Interviewer: How does a small protein grip a surface where aromatic and aliphatic side chains lie among threonines, asparagines and a lysine? That is the problem this site on a Flavobacterium lipocalin-like domain-containing protein poses for a 94-residue minibinder.

The target sequence is: MVACSSTDGNDSGKNSVTDNYFNPPTWIQGTWKEDTTGAILIFTTNDIKYSFNNNTTSFSREITKFSYDYPQQISSTSNLYIVDFTQGLKGTLVRFNFVNESGTKIKSQGYLAGNYTKQ

The starting binder is: EIVIELKDPVTIEFDDGSTLTVSKKGKDITVTNKGDTLIIKDVKNPDNTKITIKKKDGLEYVVIPFEDESEALTFVNGQLIPPMSKDQVKKLLQ

This is the structural model for those sequences.
Amino acid sequence: MVACSSTDGNDSGKNSVTDNYFNPPTWIQGTWKEDTTGAILIFTTNDIKYSFNNNTTSFSREITKFSYDYPQQISSTSNLYIVDFTQGLKGTLVRFNFVNESGTKIKSQGYLAGNYTKQ
Amino acid sequence: EIVIELKDPVTIEFDDGSTLTVSKKGKDITVTNKGDTLIIKDVKNPDNTKITIKKKDGLEYVVIPFEDESEALTFVNGQLIPPMSKDQVKKLLQ
């Protein structure tokens, strides 16, 4: 158990844990595989990560690295998770739009669109 | 593998029927995909923009390098994924 995680956010020595740019709802947290491409989405309590072709991107880390604006959470309900954020070296604004279809299936209708199965 | 220069608007149709359209608007390049629009701003020579289309291992790739080639817009099966570096693109397209 990580007891040190209760430390205030002024501690720069924990940058991989303190980058709290996202707040994914509990139903989406976990690891999901896109049914067609095999790409992986990972939602944690404070981050969203994407892995494809042996390349993993943490969107919180990119926001920190490039000093992008905080994501704008548009919706976070039991059925819908929508958030706007900036990603990539050139700073592209994108929108995640996830629909909760069942406990093992979600669908993205926005950025990284597709049908995802919980792993 | 097909490489297209952006002289006129380019429309790419993926196997699922969805489309990707690349066009110019002044100094900007507009990429429209599934109703979403991305803009590449302040391109010196928009006509020199190269669009690479390749199928590999059952997946459809479209790669549009930025003018400085630091990264490339990358689509897999019509889906924008995080931009890839020059080296990652080379590895992907081999």
């Amino acid at each position: 158990m990580v007891a040190c995680s209760s430390t205030d956010g002024n501690d720069s020595g924990k940058n991989s844990v303190t980058d709290n740019y996202f707040n994914p709802p509990t139903w989406i947290q976990g690891t999901w595989k896109e049914d067609t491409t095999g790409a992986i989405l990972i939602f944690t309590t404070n981050d969203i990560k994407y892995s494809f072709n042996n390349n993993t991107t943490s969107f919180s880390r990119e926001i920190t690295k490039f000093s992008y604006d905080y994501p704008q959470q548009i919706s976070s309900t039991s059925n819908l998770y929508i958030v706007d954020f900036t990603q990539g070296l050139k700073g592209t604004l994108v929108r995640f739009n996830f629909v909760n279809e069942s406990g093992t299936k979600i669908k993205s209708q926005g950025y990284l669109a597709g049908n995802y199965t919980k792993q | 593998e097909i490489v297209i220069e952006l002289k006129d608007p380019v429309t790419i149709e993926f196997d699922d029927g969805s489309t990707l359209t690349v066009s110019k608007k002044g100094k900007d390049i507009t990429v429209t995909n599934k109703g979403d629009t991305l803009i590449i701003k302040d391109v010196k020579n928009p006509d020199n923009t190269k669009i690479t289309i390749k199928k590999k291992d059952g997946l459809e790739y479209v790669v549009i390098p930025f003018e400085d080639e630091s990264e490339a817009l990358t689509f897999v099966n019509g889906q924008l994924i995080p931009p890839m570096s020059k080296d990652q693109v080379k590895k992907l397209l081999q």

Designer: It must bury greasy surface without leaving polar groups unpaired. All the structures and binding effects here are predictions, and none come from measurements. Each mutant is compared with the template, the best design so far.

Interviewer: What does L59->E do in the binder?

Designer: It is predicted to weaken binding. L59, on a strand, rests against target T37 and F52, and with glutamate no reliable complex emerges. A charge is probably costly to bury beside that aromatic ring.

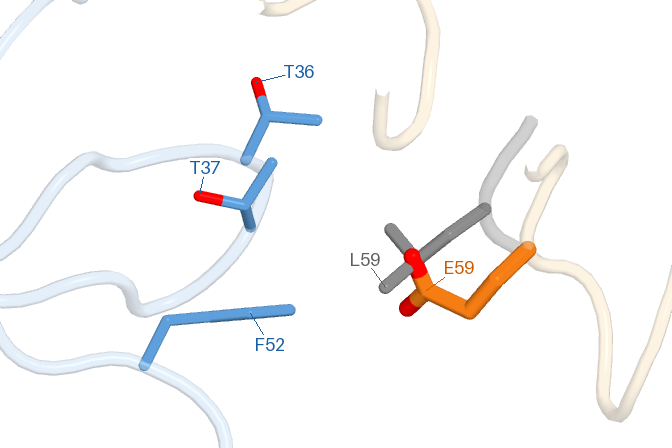
Binder change L59->E near target T36, T37 and F52, with the old side chain gray, the new one orange and target residues blue. Throughout, dashed lines are the polar contacts of just the one model drawn; some don't hold up in repeat predictions, and the text doesn't count them.

Interviewer: And P82->G, in a binder loop?

Designer: Predicted affinity falls. The proline lies against target Y50 and F59, while the glycine mutant has no dependable placement. Losing the ring removes nonpolar surface and frees the backbone, and either could matter.

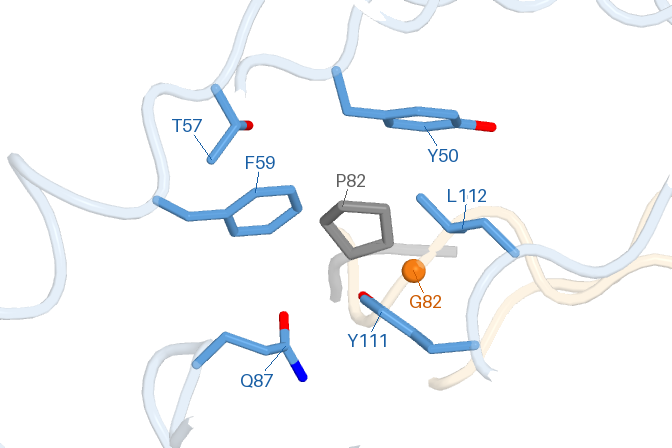
P82->G near target Y50, T57, F59, Q87, Y111 and L112.

Interviewer: How about L59->N?

Designer: That is a poorer predicted binder, with an uncertain pose. Asparagine is near leucine's size and uncharged, so the contact with target T37 and F52 seems to need nonpolar character as well as neutrality.

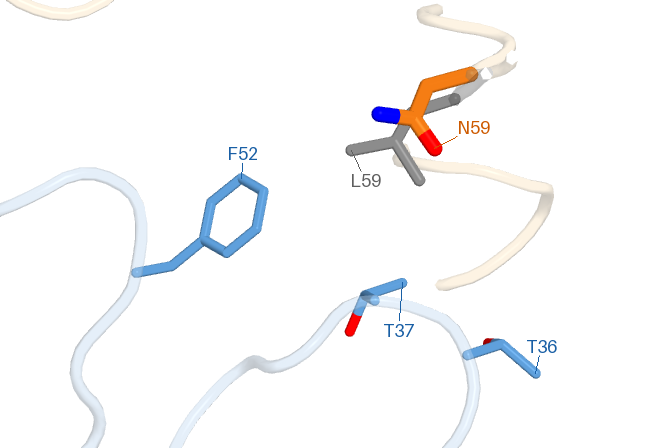
L59->N beside target T36, T37 and F52.

Interviewer: What about L59->H + P82->Y?

Designer: Predicted binding is reduced. Binder L59 and P82 both touched target aromatics, and with these larger, more polar rings the complex cannot be placed reliably. Either change could be responsible.

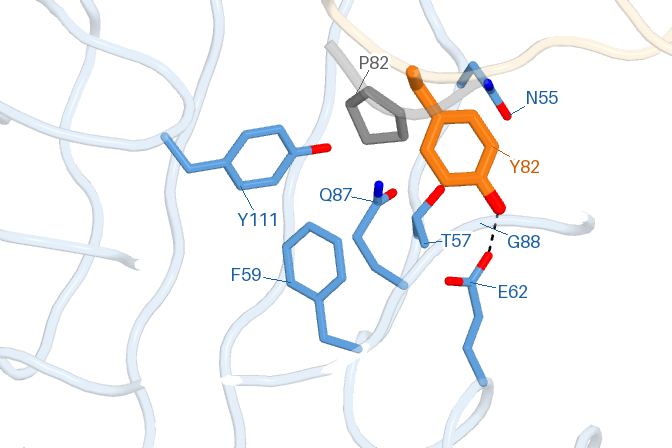
P82->Y among target residues including N55, T57, F59 and Y111.

Interviewer: What happens with I81->F?

Designer: It is inferior by the score. This loop isoleucine nestles among target Y50, F52 and L112, and phenylalanine yields no trustworthy pose. Both are hydrophobic, so I infer that shape matters here.

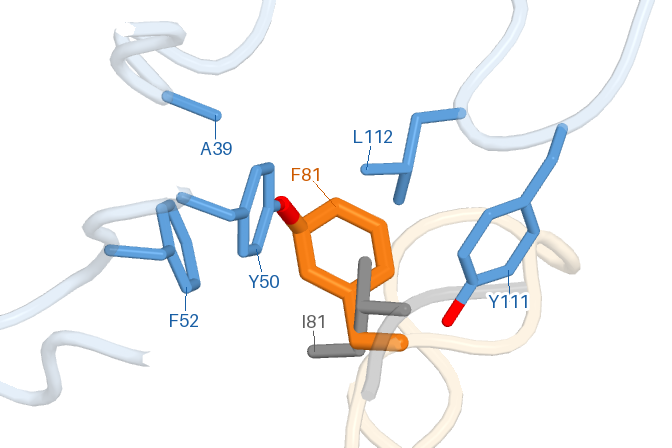
I81->F near target A39, Y50, F52, Y111 and L112.

Interviewer: And Q79->Y, in the same loop?

Designer: Predicted affinity drops. Binder Q79 touches target A113 and hydrogen-bonds to its backbone. The mutant's pose is unresolved, perhaps because a rigid ring cannot sit where the slender, flexible amide does.

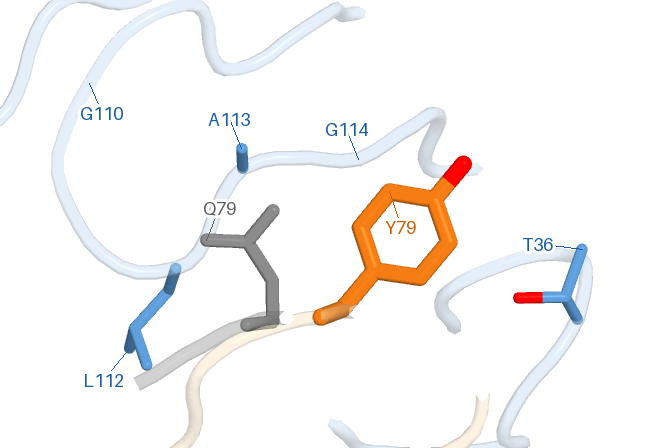
Q79->Y near target T36, G110, L112, A113 and G114.

Interviewer: What does S23->T do?

Designer: Predicted binding is essentially unchanged. Neither residue at this binder strand position keeps contact with the target, so the extra methyl has nothing there to meet. The starting design remains the template.

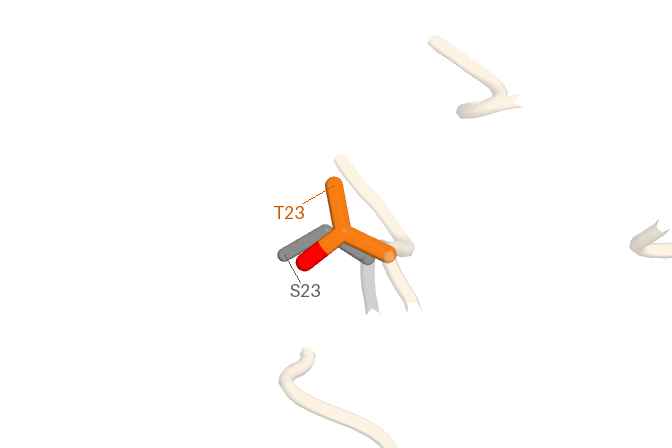
S23->T, with no target residue close enough to draw.

Interviewer: How does L38->R + M84->F fare?

Designer: The pair is predicted to strengthen binding. On its strand, binder R38 touches target T92 as leucine did, plausibly through its aliphatic stem. In the loop, M84 had no lasting contact, whereas F84 reaches target F52. That aromatic pairing is an attractive explanation, though neither change is isolated. Both enter the template.

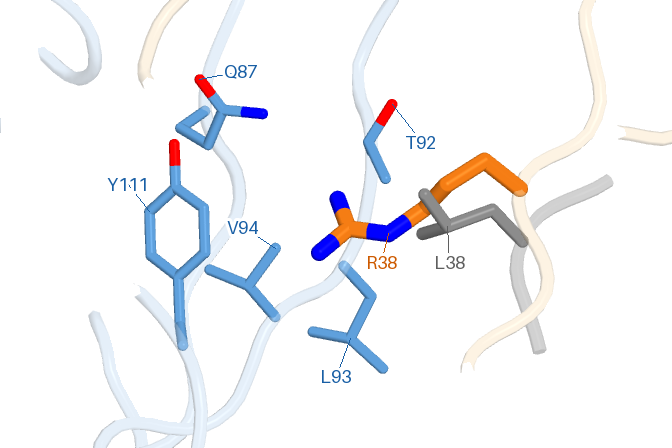
L38->R near target Q87, T92, L93, V94 and Y111.

Interviewer: And Y61->E + F66->Y on that template?

Designer: Predicted affinity falls sharply. Binder Y61, on a strand, lay against target F52, and F66, in a loop, against target K90. The mutant has no credible pose. I suspect the carboxylate beside F52, but the added hydroxyl at 66 may contribute.

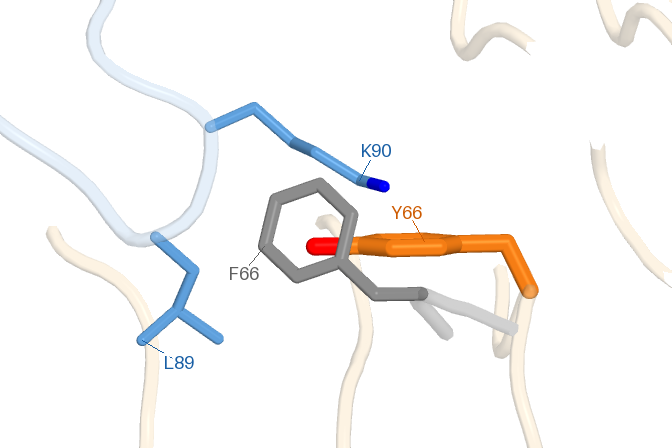
F66->Y beside target L89 and K90.

Interviewer: What about L59->P?

Designer: It is a far poorer predicted binder. The template's leucine touches target F52, and with proline the binding mode is undefined. Proline is nonpolar, but it is shorter and lacks the backbone NH that pairs strands, so it may disturb the binder's sheet too.

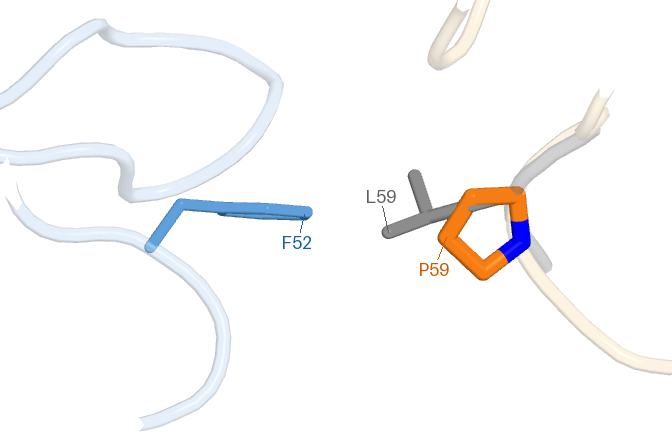
L59->P beside target F52.

Interviewer: And I81->V + Q88->E?

Designer: These are predicted to weaken binding, and no firm pose results. Valine offers less surface to target Y50, F52 and L112 than isoleucine. Binder Q88, on the helix, touched and hydrogen-bonded to target N55, and glutamate swaps its donor group for a charge. Their effects cannot be separated.

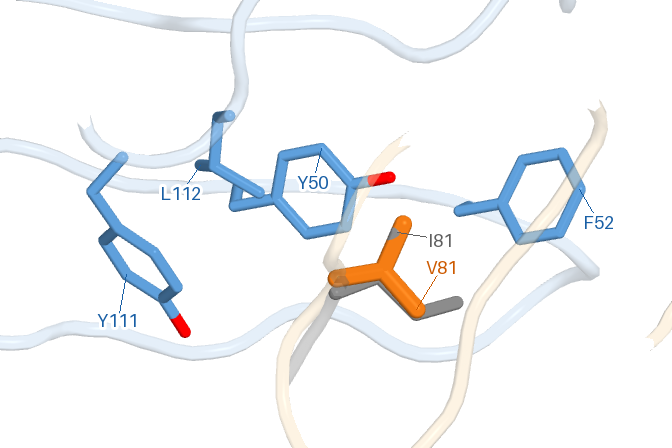
I81->V near target Y50, F52, Y111 and L112.

Interviewer: What comes of D68->Y?

Designer: Predicted affinity holds about level. In the template this loop aspartate only grazes target K90, and tyrosine finds no regular partner. Binder I40, the K41 backbone and E69 now engage K90, E69 through a salt bridge, while F66 loses its contact with K90 and E71 its side-chain packing against target L89. The trades may cancel, and the template stays.

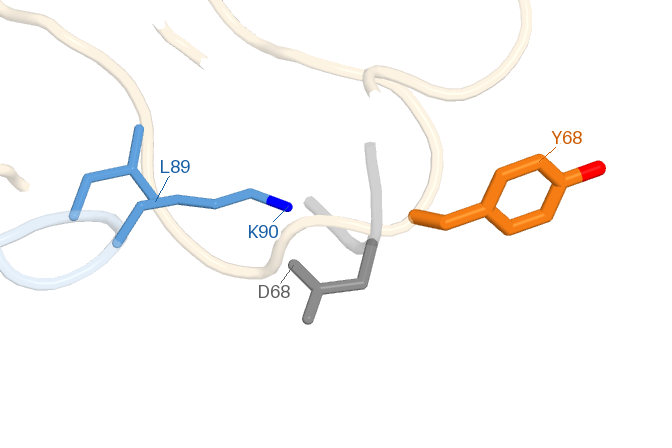
D68->Y near target L89 and K90.

Interviewer: And E71->I + F84->W?

Designer: Predicted binding is about the same. Binder I71, in a loop, still touches target L89 but cannot make glutamate's hydrogen bond to its backbone. W84 keeps target F52 and extends to N53. Binder I40 and E69 also replace F66 at target K90. Gains may offset losses, and neither change is kept.

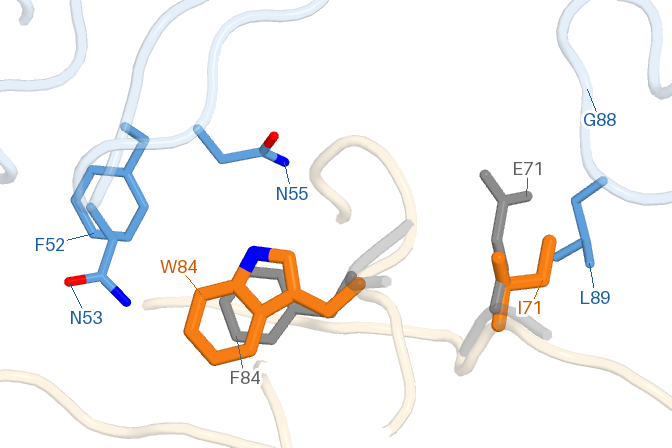
E71->I + F84->W near target F52, N53, N55, G88 and L89.

Interviewer: How about L80->W + I81->L?

Designer: That mutant is far inferior by the score, with no convincing placement. Binder L80 leaned on target Y111, and I81 fitted among Y50, F52 and L112. Tryptophan adds bulk and leucine moves a branch point, so either might spoil the loop's fit.

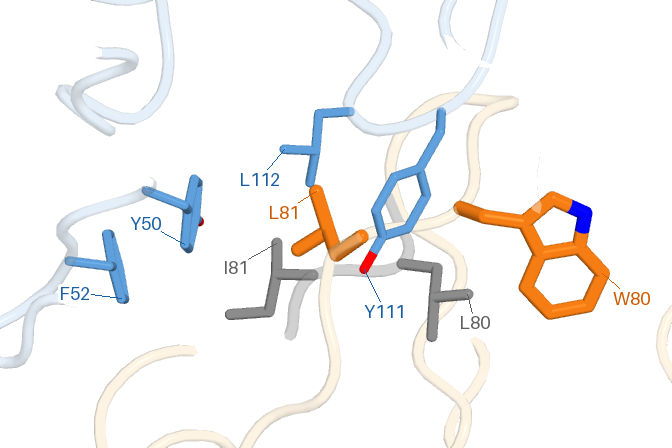
L80->W + I81->L near target Y50, F52, Y111 and L112.

Interviewer: What does P65->A do?

Designer: Predicted binding is improved. Neither residue at this strand position has a steady target contact, but the neighbours rearrange. Binder F66 moves from target K90 to L89, and E71 lets go of L89. K90 gains a salt bridge with binder E69 and a hydrogen bond with the K41 backbone. Removing proline may let the adjoining loop settle differently, although similar K90 contacts brought no gain in earlier mutants. A65 joins the template.

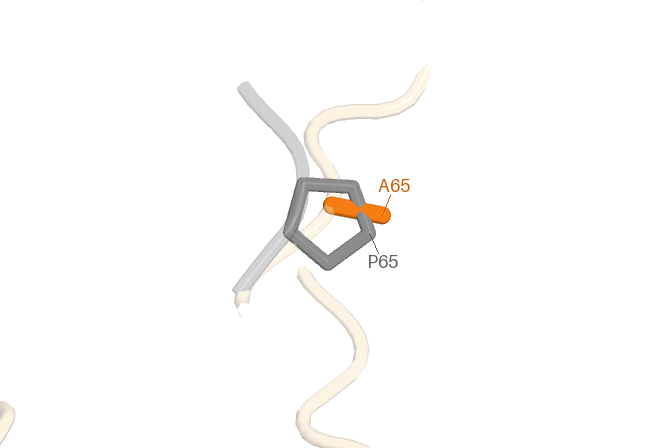
P65->A, with no target residue within drawing range.

Interviewer: And D16->N + T74->V?

Designer: Predicted affinity rises. Binder positions 16, in a loop, and 74, on a strand, make no consistent target contact before or after, and the hydrogen bond from binder Q88 to target N55 is lost. The contacts don't explain this gain. Both changes pass into the template.

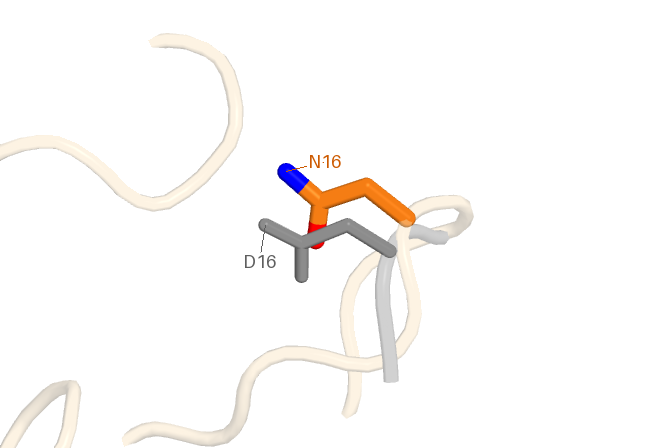
D16->N, with no target residue near enough to show.

Interviewer: What about P82->L + F84->Y?

Designer: Predicted binding is greatly reduced. Binder L82 keeps proline's contacts with target Y50, T57 and F59 and adds Y111. Y84 hydrogen-bonds to the target F52 backbone but gives up phenylalanine's packing against F52 and N55. Elsewhere, binder E71 regains target L89 and V76 reaches T37, while R38, I40 and F66 come away from target T92, K90 and L89. The new contacts may not repay the lost packing and loop rigidity, but neither change is isolated.

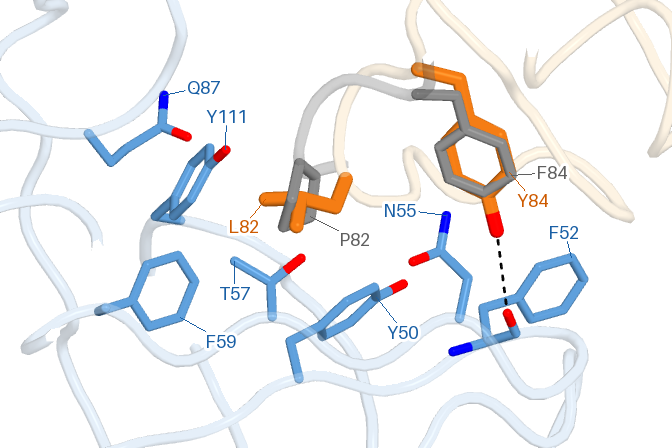
P82->L + F84->Y near target Y50, F52, N55, T57, F59, Q87 and Y111.

Interviewer: Which design is best overall?

Designer: The template carrying D16->N + L38->R + P65->A + T74->V + M84->F. It is a far better predicted binder than the start, and its modelled interface is confident.

Its sequence is: EIVIELKDPVTIEFDNGSTLTVSKKGKDITVTNKGDTRIIKDVKNPDNTKITIKKKDGLEYVVIAFEDESEALVFVNGQLIPPFSKDQVKKLLQ

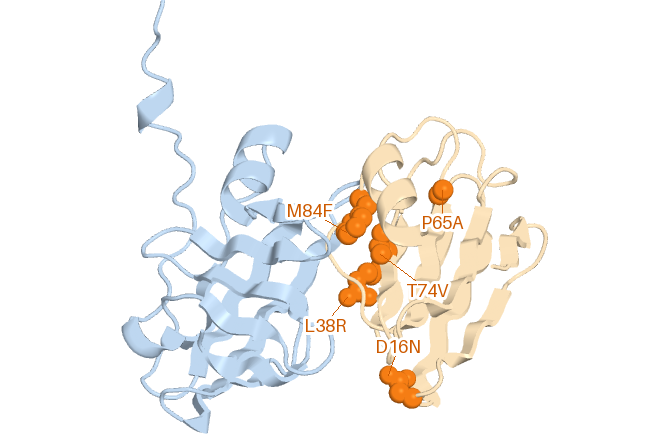
The final complex, with the target pale blue, the binder pale orange and side chains that differ from the start as orange spheres.

Interviewer: So what does this target want from a binder?

Designer: The predictions favor a close-fitting, largely nonpolar cover for target F52, supplied by binder L59, Y61, V76, I81 and F84. Isoleucine at 81 also meets target Y50 and L112, and proline at 82 lies against Y50, T57 and F59. No substitution tried at 59, 81 or 82 fares as well, though several come paired with other changes.

Around that core, they favor keeping glutamine at binder 79, beside target L112 and A113. The best design also has binder Q88 against target N55, R38 against T92, F66 and L73 against L89, and I40 and the acidic E69 at K90. That last region accommodates several arrangements, and alanine is preferred to proline at nearby binder 65.

The predictions argue against charged or polar residues or proline at binder 59, against reshaping the loop from 79 to 82, and against assuming that a bigger side chain or an extra hydrogen bond will help.